A nanobody against holo-[acyl-carrier-protein] synthase

The surface our nanobody covers is made of helices, a short stretch of strand and neighboring loops, and it mixes hydrophobic side chains with charged ones. It belongs to the target, holo-[acyl-carrier-protein] synthase from Bacillales. Every structure and effect we discuss is a computed prediction, plausible but untested by experiment.

Here is the target: MIIGTGIDLIELDRIEKLLYKKKFIERILTKMEQEAFYNKGSEQRKKEFLAGRFAAKEAYAKATGLGIGQYLSWQDIEILNDGTGKPIINVKADHRIHLSITHTKKYAAATVTIESLSG

And here is the starting nanobody: QVQLQESGGGLVQAGDSLRLSCTTSGSISSIFSVGWFRQAPGEEREFGASIDFDGDTEYADSVKGRFTISRDNAKNTVYLQMNSLKAEDTAVYYCAAELGPKPPTAENFNYWGQGTQVTVSS

Modelled complex:
């Protein structure tokens, strides 16, 4: 049973200004995600990665109904790639979480659908 | 939870200056930027100015050069200095906070104050 959905869209130009702001990177990305971010080979790849992760975490927060804030932080949401390169949300829940991330020249977007495993 | 409280509104004459204050409290470490919006009767809320966590500012064209946004981190307070006020600046002014680097539109701001009336008479 689908118990929540979320979508988010972010302008790459707004993320581009933040690529070198360490405090912002450390707020948004987990340590594992920071390693992946800093290992990207170009500013374009870093921008796409950060924008995609930001949009994905916002979409997840919307899907839960909590929003980012006091009860759900950026650090509580970790997105890693599986063995095929597919991004997977790593959270401790008995829910199945479906994530998709895409980008254009101007935008990154993410969708999240949360399924209950019981019921 | 972020709470915002506006103050400083009132009635002034065209050409006057006025300074609005917005005090933030609660989960303030999560705030990406604080902004001022305004709403004239019968109109939608319109972006005026914002200041982000790093001090970078953004202004709507209609107020650029006349309004200045600033922040006092020690007091958790954001100020809007409004100079050379015009009758068309008459509106309810809202302080709002957003949690990420989104376009400065009302739907992207997560928390709002109650508003303060600014009236500019000719």
């Amino acid at each position: 049973m689908i118990i929540g959905t979320g979508i988010d869209l972010i302008e790459l130009d707004r993320i581009e200004k933040l690529l070198y702001k360490k405090k912002f990177i450390e707020r948004i990305l987990t340590k594992m995600e920071q390693e992946a971010f800093y290992n990207k080979g170009s500013e374009q790849r870093k921008k796409e990665f950060l924008a995609g992760r930001f949009a994905a975490k916002e979409a997840y927060a919307k899907a839960t109904g909590l929003g980012i804030g006091q009860y759900l932080s950026w650090q509580d949401i970790e997105i890693l790639n599986d063995g095929t390169g597919k991004p997977i949300i790593n959270v401790k829940a008995d829910h199945r979480i479906h994530l998709s991330i895409t980008h254009t020249k101007k935008y990154a977007a993410a969708t999240v659908t949360i399924e209950s495993l019981s019921g | 939870q972020v709470q915002l409280q506006e103050s400083g509104g009132g009635l002034v004459q065209a050409g006057d200056s006025l300074r609005l204050s917005c005090t933030t409290s609660g989960s303030i470490s999560s705030i990406f930027s604080v902004g001022w919006f305004r709403q004239a009767p019968g109109e939608e809320r319109e972006f005026g100015a914002s200041i982000d966590f790093d001090g970078d500012t953004e202004y709507a064209d209609s107020v650029k050069g006349r309004f200045t946004i600033s922040r006092d981190n020690a007091k958790n307070t954001v100020y809007l200095q409004m100079n050379s006020l015009k009758a068309e600046d008459t509106a309810v002014y809202y302080c709002a906070a957003e949690l990420g680097p989104k376009p400065p539109t009302a739907e992207n701001f997560n928390y709002w104050g109650q508003g303060t009336q600014v009236t500019v008479s000719s």

We number residues sequentially along each chain, without an antibody scheme. Each candidate makes substitutions in the current lead, our best nanobody so far.

We begin with S29L + K102R. Ser29 in CDR1 grazes the target's Arg27. Lys102 in CDR3 forms a salt bridge with the target's Asp8, lies against Ile10 and Phe54, and hydrogen-bonds through its backbone to Arg14. Modeled together, the substitutions appear to enhance binding, and this becomes the current lead. The pose shifts, and Leu29 finds no lasting contact. Arg102 bridges both Asp8 and Glu58 of the target and hydrogen-bonds to its Leu9 backbone. Arginine's broad charged group may suit this acidic spot, though we cannot separate the two changes.

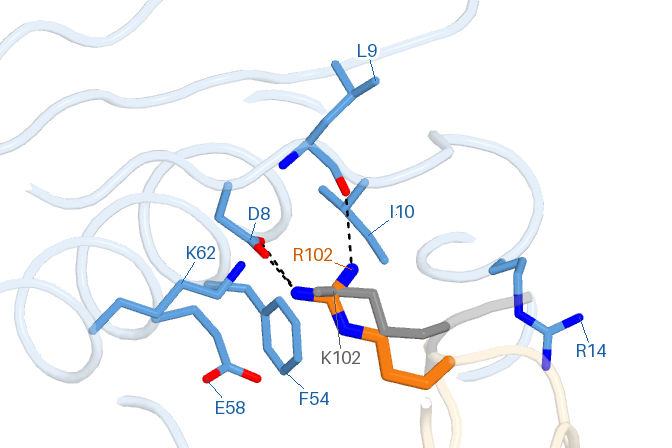
K102R, with the old side chain gray, the new one orange, and target residues including Asp8, Leu9 and Glu58 blue. Throughout, dashed lines are the polar contacts of just the one model drawn; the discussion ignores those that don't recur across predictions.

Next comes E58N in CDR2, where the nanobody's own Glu58 now has no stable partner. With it in place, the target is predicted to be engaged about as well as before, and the lead stays. Asparagine makes no steady contact either, so this charge seems dispensable.

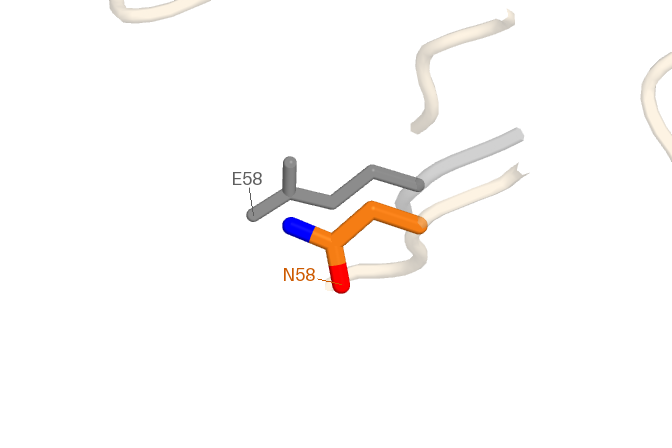
E58N, with no target residue near enough to draw.

Now consider D54K + G100K. Asp54 in CDR2 brushes the target's Lys17 and Lys21, while the backbone of Gly100 in CDR3 hydrogen-bonds to its Arg14. The modeled complex binds far less tightly than the current lead, and no reliable pose emerges. Both lysines would bring positive charge toward basic residues, and position 100 may lack room for a side chain.

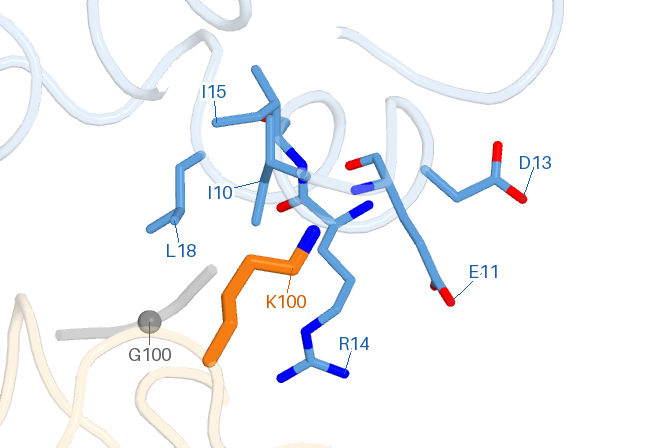
G100K laid onto the earlier pose, near the target's Ile10, Arg14, Ile15 and Leu18.

S27G + G100E changes that glycine again, along with Ser27 in CDR1, whose backbone hydrogen-bonds to the target's Lys23. Predicted binding trails the lead badly, with no dependable pose. Both charges have now fared poorly at position 100, which suggests a need for glycine's size or flexibility, although neither was tried alone.

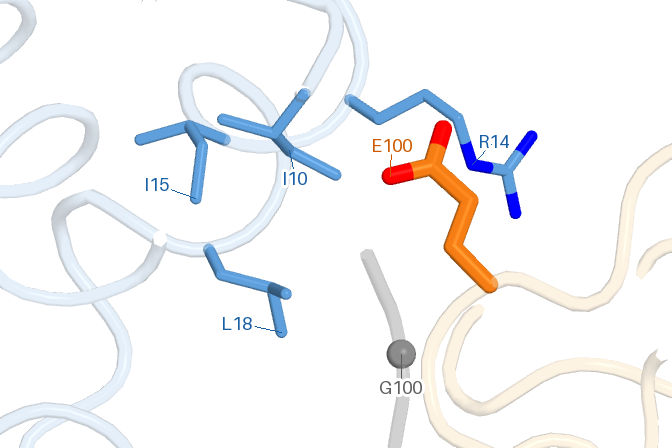
G100E laid onto the earlier pose, beside the target's Ile10, Arg14, Ile15 and Leu18.

S27K + I31T pairs the same serine with Ile31, which nestles among the target's Leu18, Lys21, Lys23 and Phe24. The computed affinity comes out far behind, and the binder's placement is uncertain. Threonine offers less hydrophobic surface, and the added lysine may be repelled by the target's Lys23.

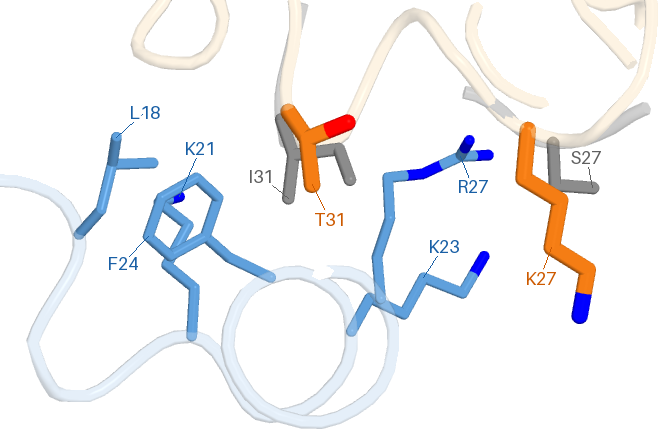
I31T and S27K laid onto the earlier pose, with the target's Leu18, Lys21, Lys23 and Phe24.

With S27R + I31R, we exchange those same two residues, the hydrogen-bonding serine and the tucked-in isoleucine, for arginines. In the model this appears to impair binding severely, again without a trustworthy pose. A hydrophobic patch rimmed by lysines is probably a poor home for more positive charge.

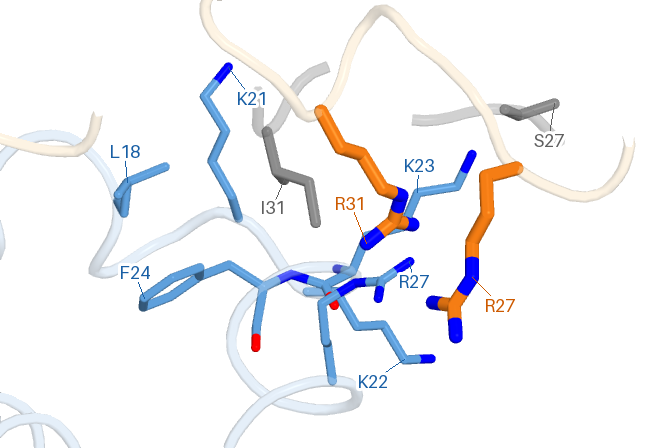
I31R and S27R laid onto the earlier pose, near the target's Lys21, Lys23, Phe24 and Arg27.

In CDR3, E98Q + R102Y replaces Glu98, which has no regular contact, and Arg102, which bridges the target's Asp8 and Glu58. The target is predicted to be engaged far worse than by the current lead. We have no firm pose to inspect, but tyrosine cannot form salt bridges, which may account for part of the loss.

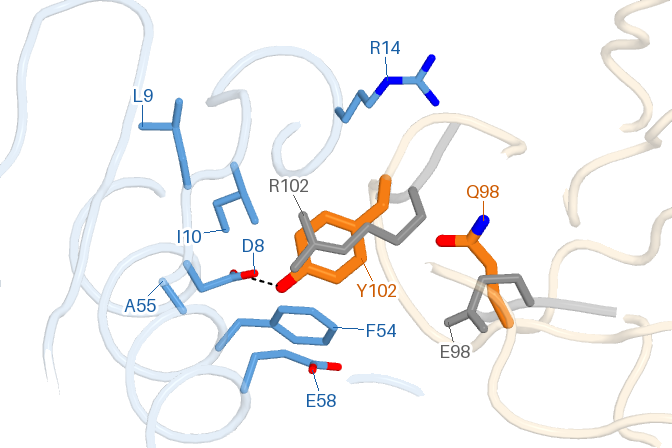
R102Y and E98Q, with the target's Asp8, Ile10, Phe54 and Glu58.

P104F + F109I also lies in CDR3. Pro104 just reaches the target's Arg14, and Phe109 has no steady contact. This complex is computed to bind more tightly, so we carry both substitutions forward. Neither new side chain settles against the target. Elsewhere, the binder's Asn110 gains a hydrogen bond to the target's Ile68 backbone and its Pro101 meets Arg14, while some other contacts lapse. The benefit may be indirect, through loop shape.

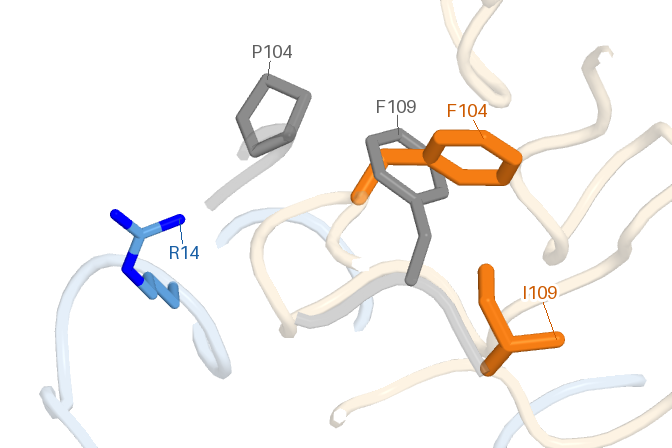
P104F and F109I, with the target's Arg14.

Take L99I + R102P. Leu99 rests against the target's Phe24, Ile28 and Trp74; Arg102 now bonds to its Asp8 and Leu9 and lies along Ile10 and Phe54. Predicted binding falls far short of the lead, with no convincing pose. Proline gives up the charge and constrains the backbone, while isoleucine's earlier branch may fit the hydrophobic patch poorly.

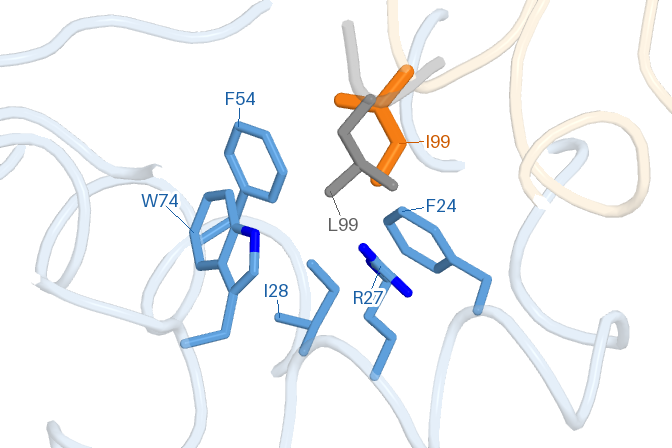
L99I beside the target's Phe24, Ile28, Phe54 and Trp74.

R102Y by itself changes only that arginine, the partner of the target's Asp8 and Leu9. Its modeled affinity comes out behind the current lead. Tyrosine keeps the packing against the target's Ile10 and Phe54 and hydrogen-bonds to Asp8, but the salt bridge and the bond to Leu9 are gone. Packing and a neutral hydrogen bond apparently cannot replace what arginine provides.

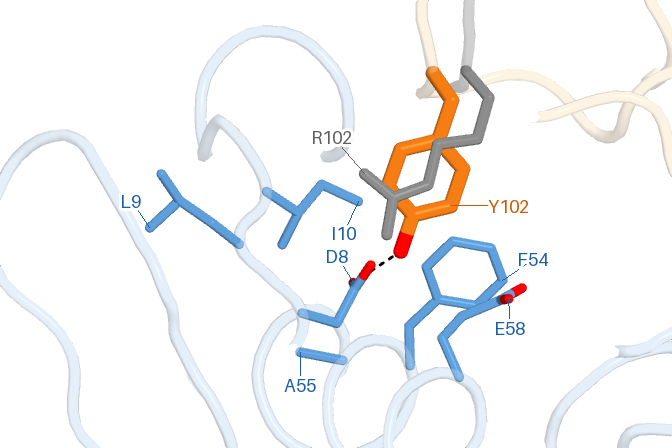
R102Y among the target's Asp8, Leu9, Ile10, Phe54 and Glu58.

F53I + Y111R changes two aromatics. Phe53 in CDR2 spreads over the target's Lys17, Leu18 and Lys21, and Tyr111 in CDR3 lies against its Gly69. The pair appears to weaken modeled binding greatly. Ile53 reaches only the target's Leu18, and Arg111 has no stable contact. Flat rings probably cover these surfaces better, though either loss could dominate.

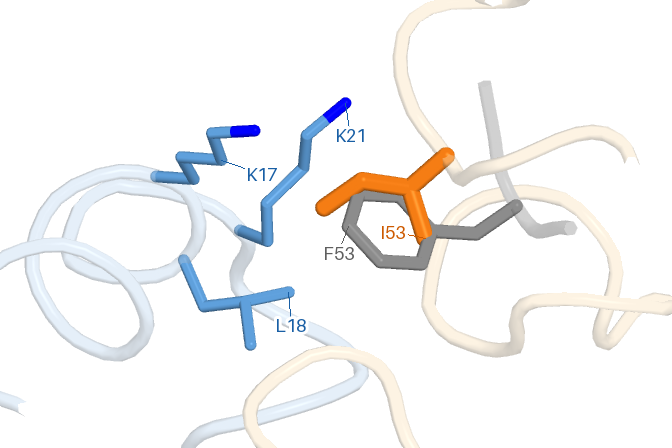
F53I with the target's Lys17, Leu18 and Lys21.

Back in CDR1 we have S27F + I28K. Ser27 hydrogen-bonds to the target's Lys23, and the binder's Ile28 skims the target's Arg27. With these in place, predicted engagement is much worse than the lead's. Phe27 loses the hydrogen bond and only grazes the target's Arg27, while Lys28 lies against its Lys23. Trading a polar bond for neighboring like charges could explain the drop.

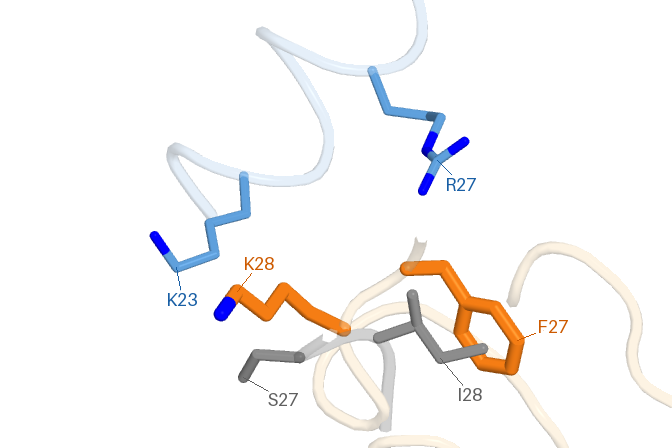
I28K and S27F with the target's Lys23 and Arg27.

I28P alters only that isoleucine, with its light touch on the target's Arg27. The complex is expected to bind far less tightly than the current lead. Pro28 makes no lasting contact, the binder's Ile31 leaves the target's Lys21, and its Asn110 leaves Trp74. So small a direct contact hardly explains this; the isoleucine may help hold CDR1 in shape.

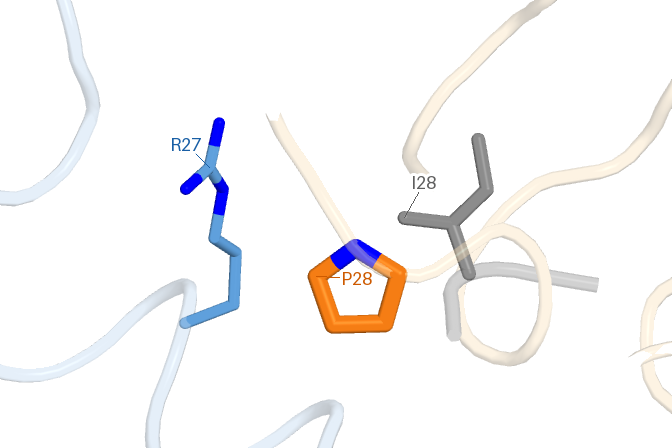
I28P beside the target's Arg27.

I31L + F32W keeps both positions hydrophobic. Ile31 now contacts the target's Lys21, Lys23, Phe24 and Arg27, and Phe32 its Arg27 and Trp74. Computed binding lags far behind the lead, and the pose is unresolved. Shape seems to matter as well as hydrophobicity, since leucine branches differently and tryptophan needs more room, but we cannot assign the loss to either.

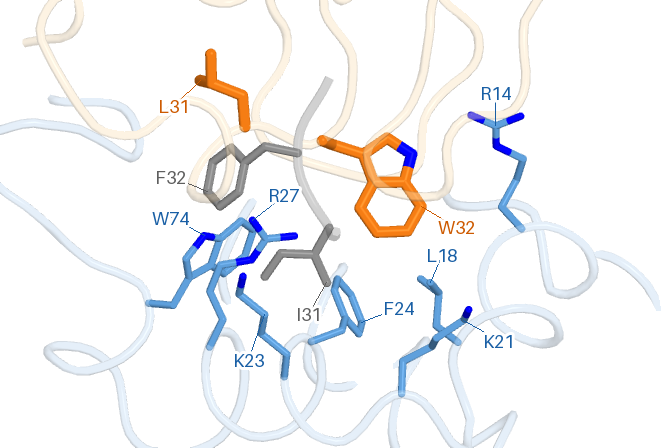
F32W and I31L near the target's Lys23, Phe24, Arg27 and Trp74.

Then we have S30D + S33N, also in CDR1. Ser30 lightly touches the target's Lys21 and Lys23, and Ser33 has no steady partner. Predicted affinity comes out ahead, giving us a new current lead. Asp30 forms a salt bridge with the target's Lys23 and a backbone hydrogen bond to Lys21, while Asn33 stays unengaged. Charge matching is the likely reason, although Asn33 could contribute indirectly.

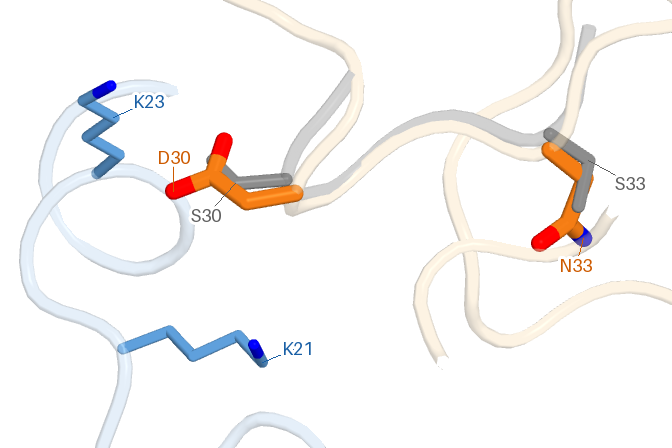
S30D and S33N with the target's Lys21 and Lys23.

E98V replaces the CDR3 glutamate that has no regular contact with the target. Modeled alone, it appears to enhance binding, and we keep it. Valine makes no steady contact either, and the binder's Pro101 loses its packing against the target's Arg14. The contacts do not explain the gain; perhaps valine supports the base of the loop.

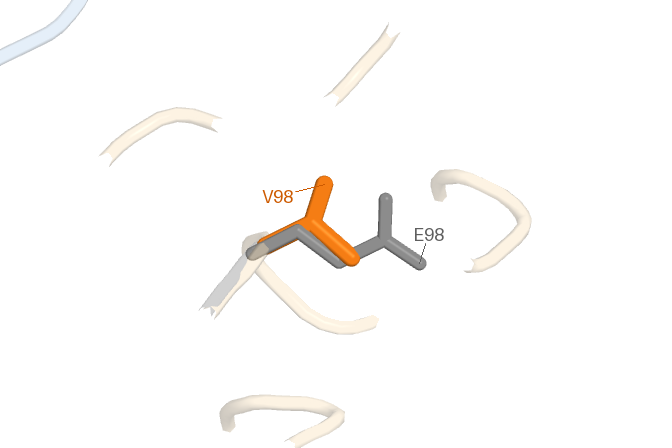
E98V, with no target residue close enough to show.

D30S + Y111A changes Asp30, which bonds to the target's Lys21 and Lys23, and Tyr111, which covers its Gly69. The target is predicted to be engaged far worse, so the lead stands. Ser30 keeps the backbone bond but loses the salt bridge, and Ala111 has no stable contact. The binder's Asn110 also lets go of the target's Ile68 and Trp74. Both candidates lacking Tyr111 fare badly, hinting that its ring steadies this edge, though it was never changed alone.

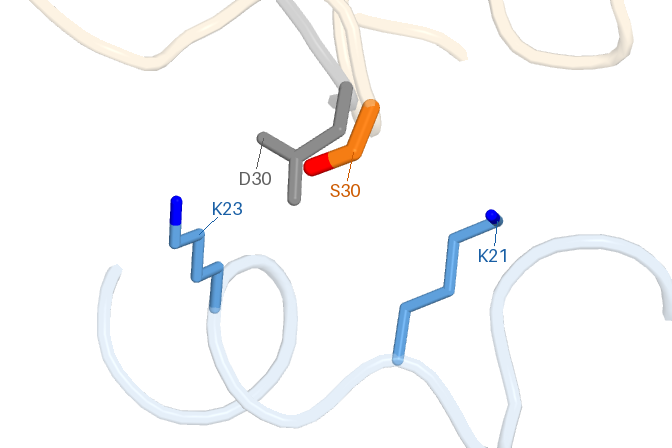
D30S with the target's Lys21 and Lys23.

Our best design therefore carries S29L + S30D + S33N + E98V + K102R + P104F + F109I. It is predicted to bind far better than the starting nanobody, with a confidently modeled interface.

Its sequence is: QVQLQESGGGLVQAGDSLRLSCTTSGSILDIFNVGWFRQAPGEEREFGASIDFDGDTEYADSVKGRFTISRDNAKNTVYLQMNSLKAEDTAVYYCAAVLGPRPFTAENINYWGQGTQVTVSS

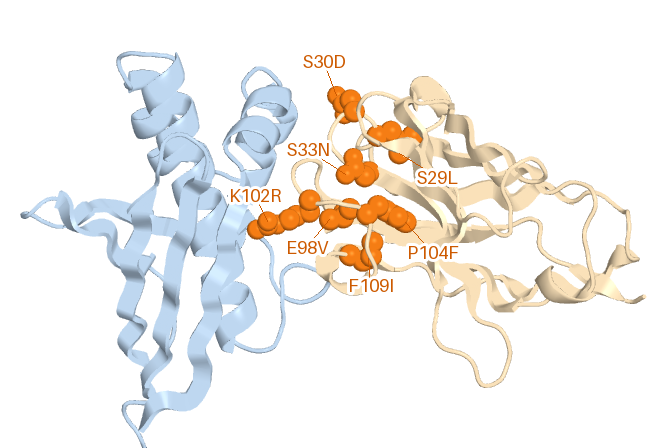
The final complex, with the target pale blue, the binder pale orange, and side chains that differ from the start as orange spheres.

So what does this target want? The predictions favor a closely fitted hydrophobic center. The binder's Leu99 covers the target's Phe24, Ile28 and Trp74, and its Pro101, never varied here, covers Ile10, Ile15, Leu18, Phe24 and Phe54. Around them, the model favors keeping the binder's Ile31 and the rings of Phe32, Phe53 and Tyr111, with Asn110 bonded to the target's Ile68 backbone.

On either side, the predictions favor matched charges: arginine at binder position 102 for the target's Asp8, and aspartate at 30, supported by serine at 27, for its Lys23. They also favor valine over glutamate at binder position 98, a reminder that residues without direct contacts can matter.

They argue against adding positive charge near the target's Lys21, Lys23 and Arg27, placing a charged side chain at the binder's Gly100, putting proline at its position 28, or replacing Arg102 with a neutral residue. Much of this advice rests on paired substitutions, so the firmest single-position predictions are those for binder positions 28, 98 and 102.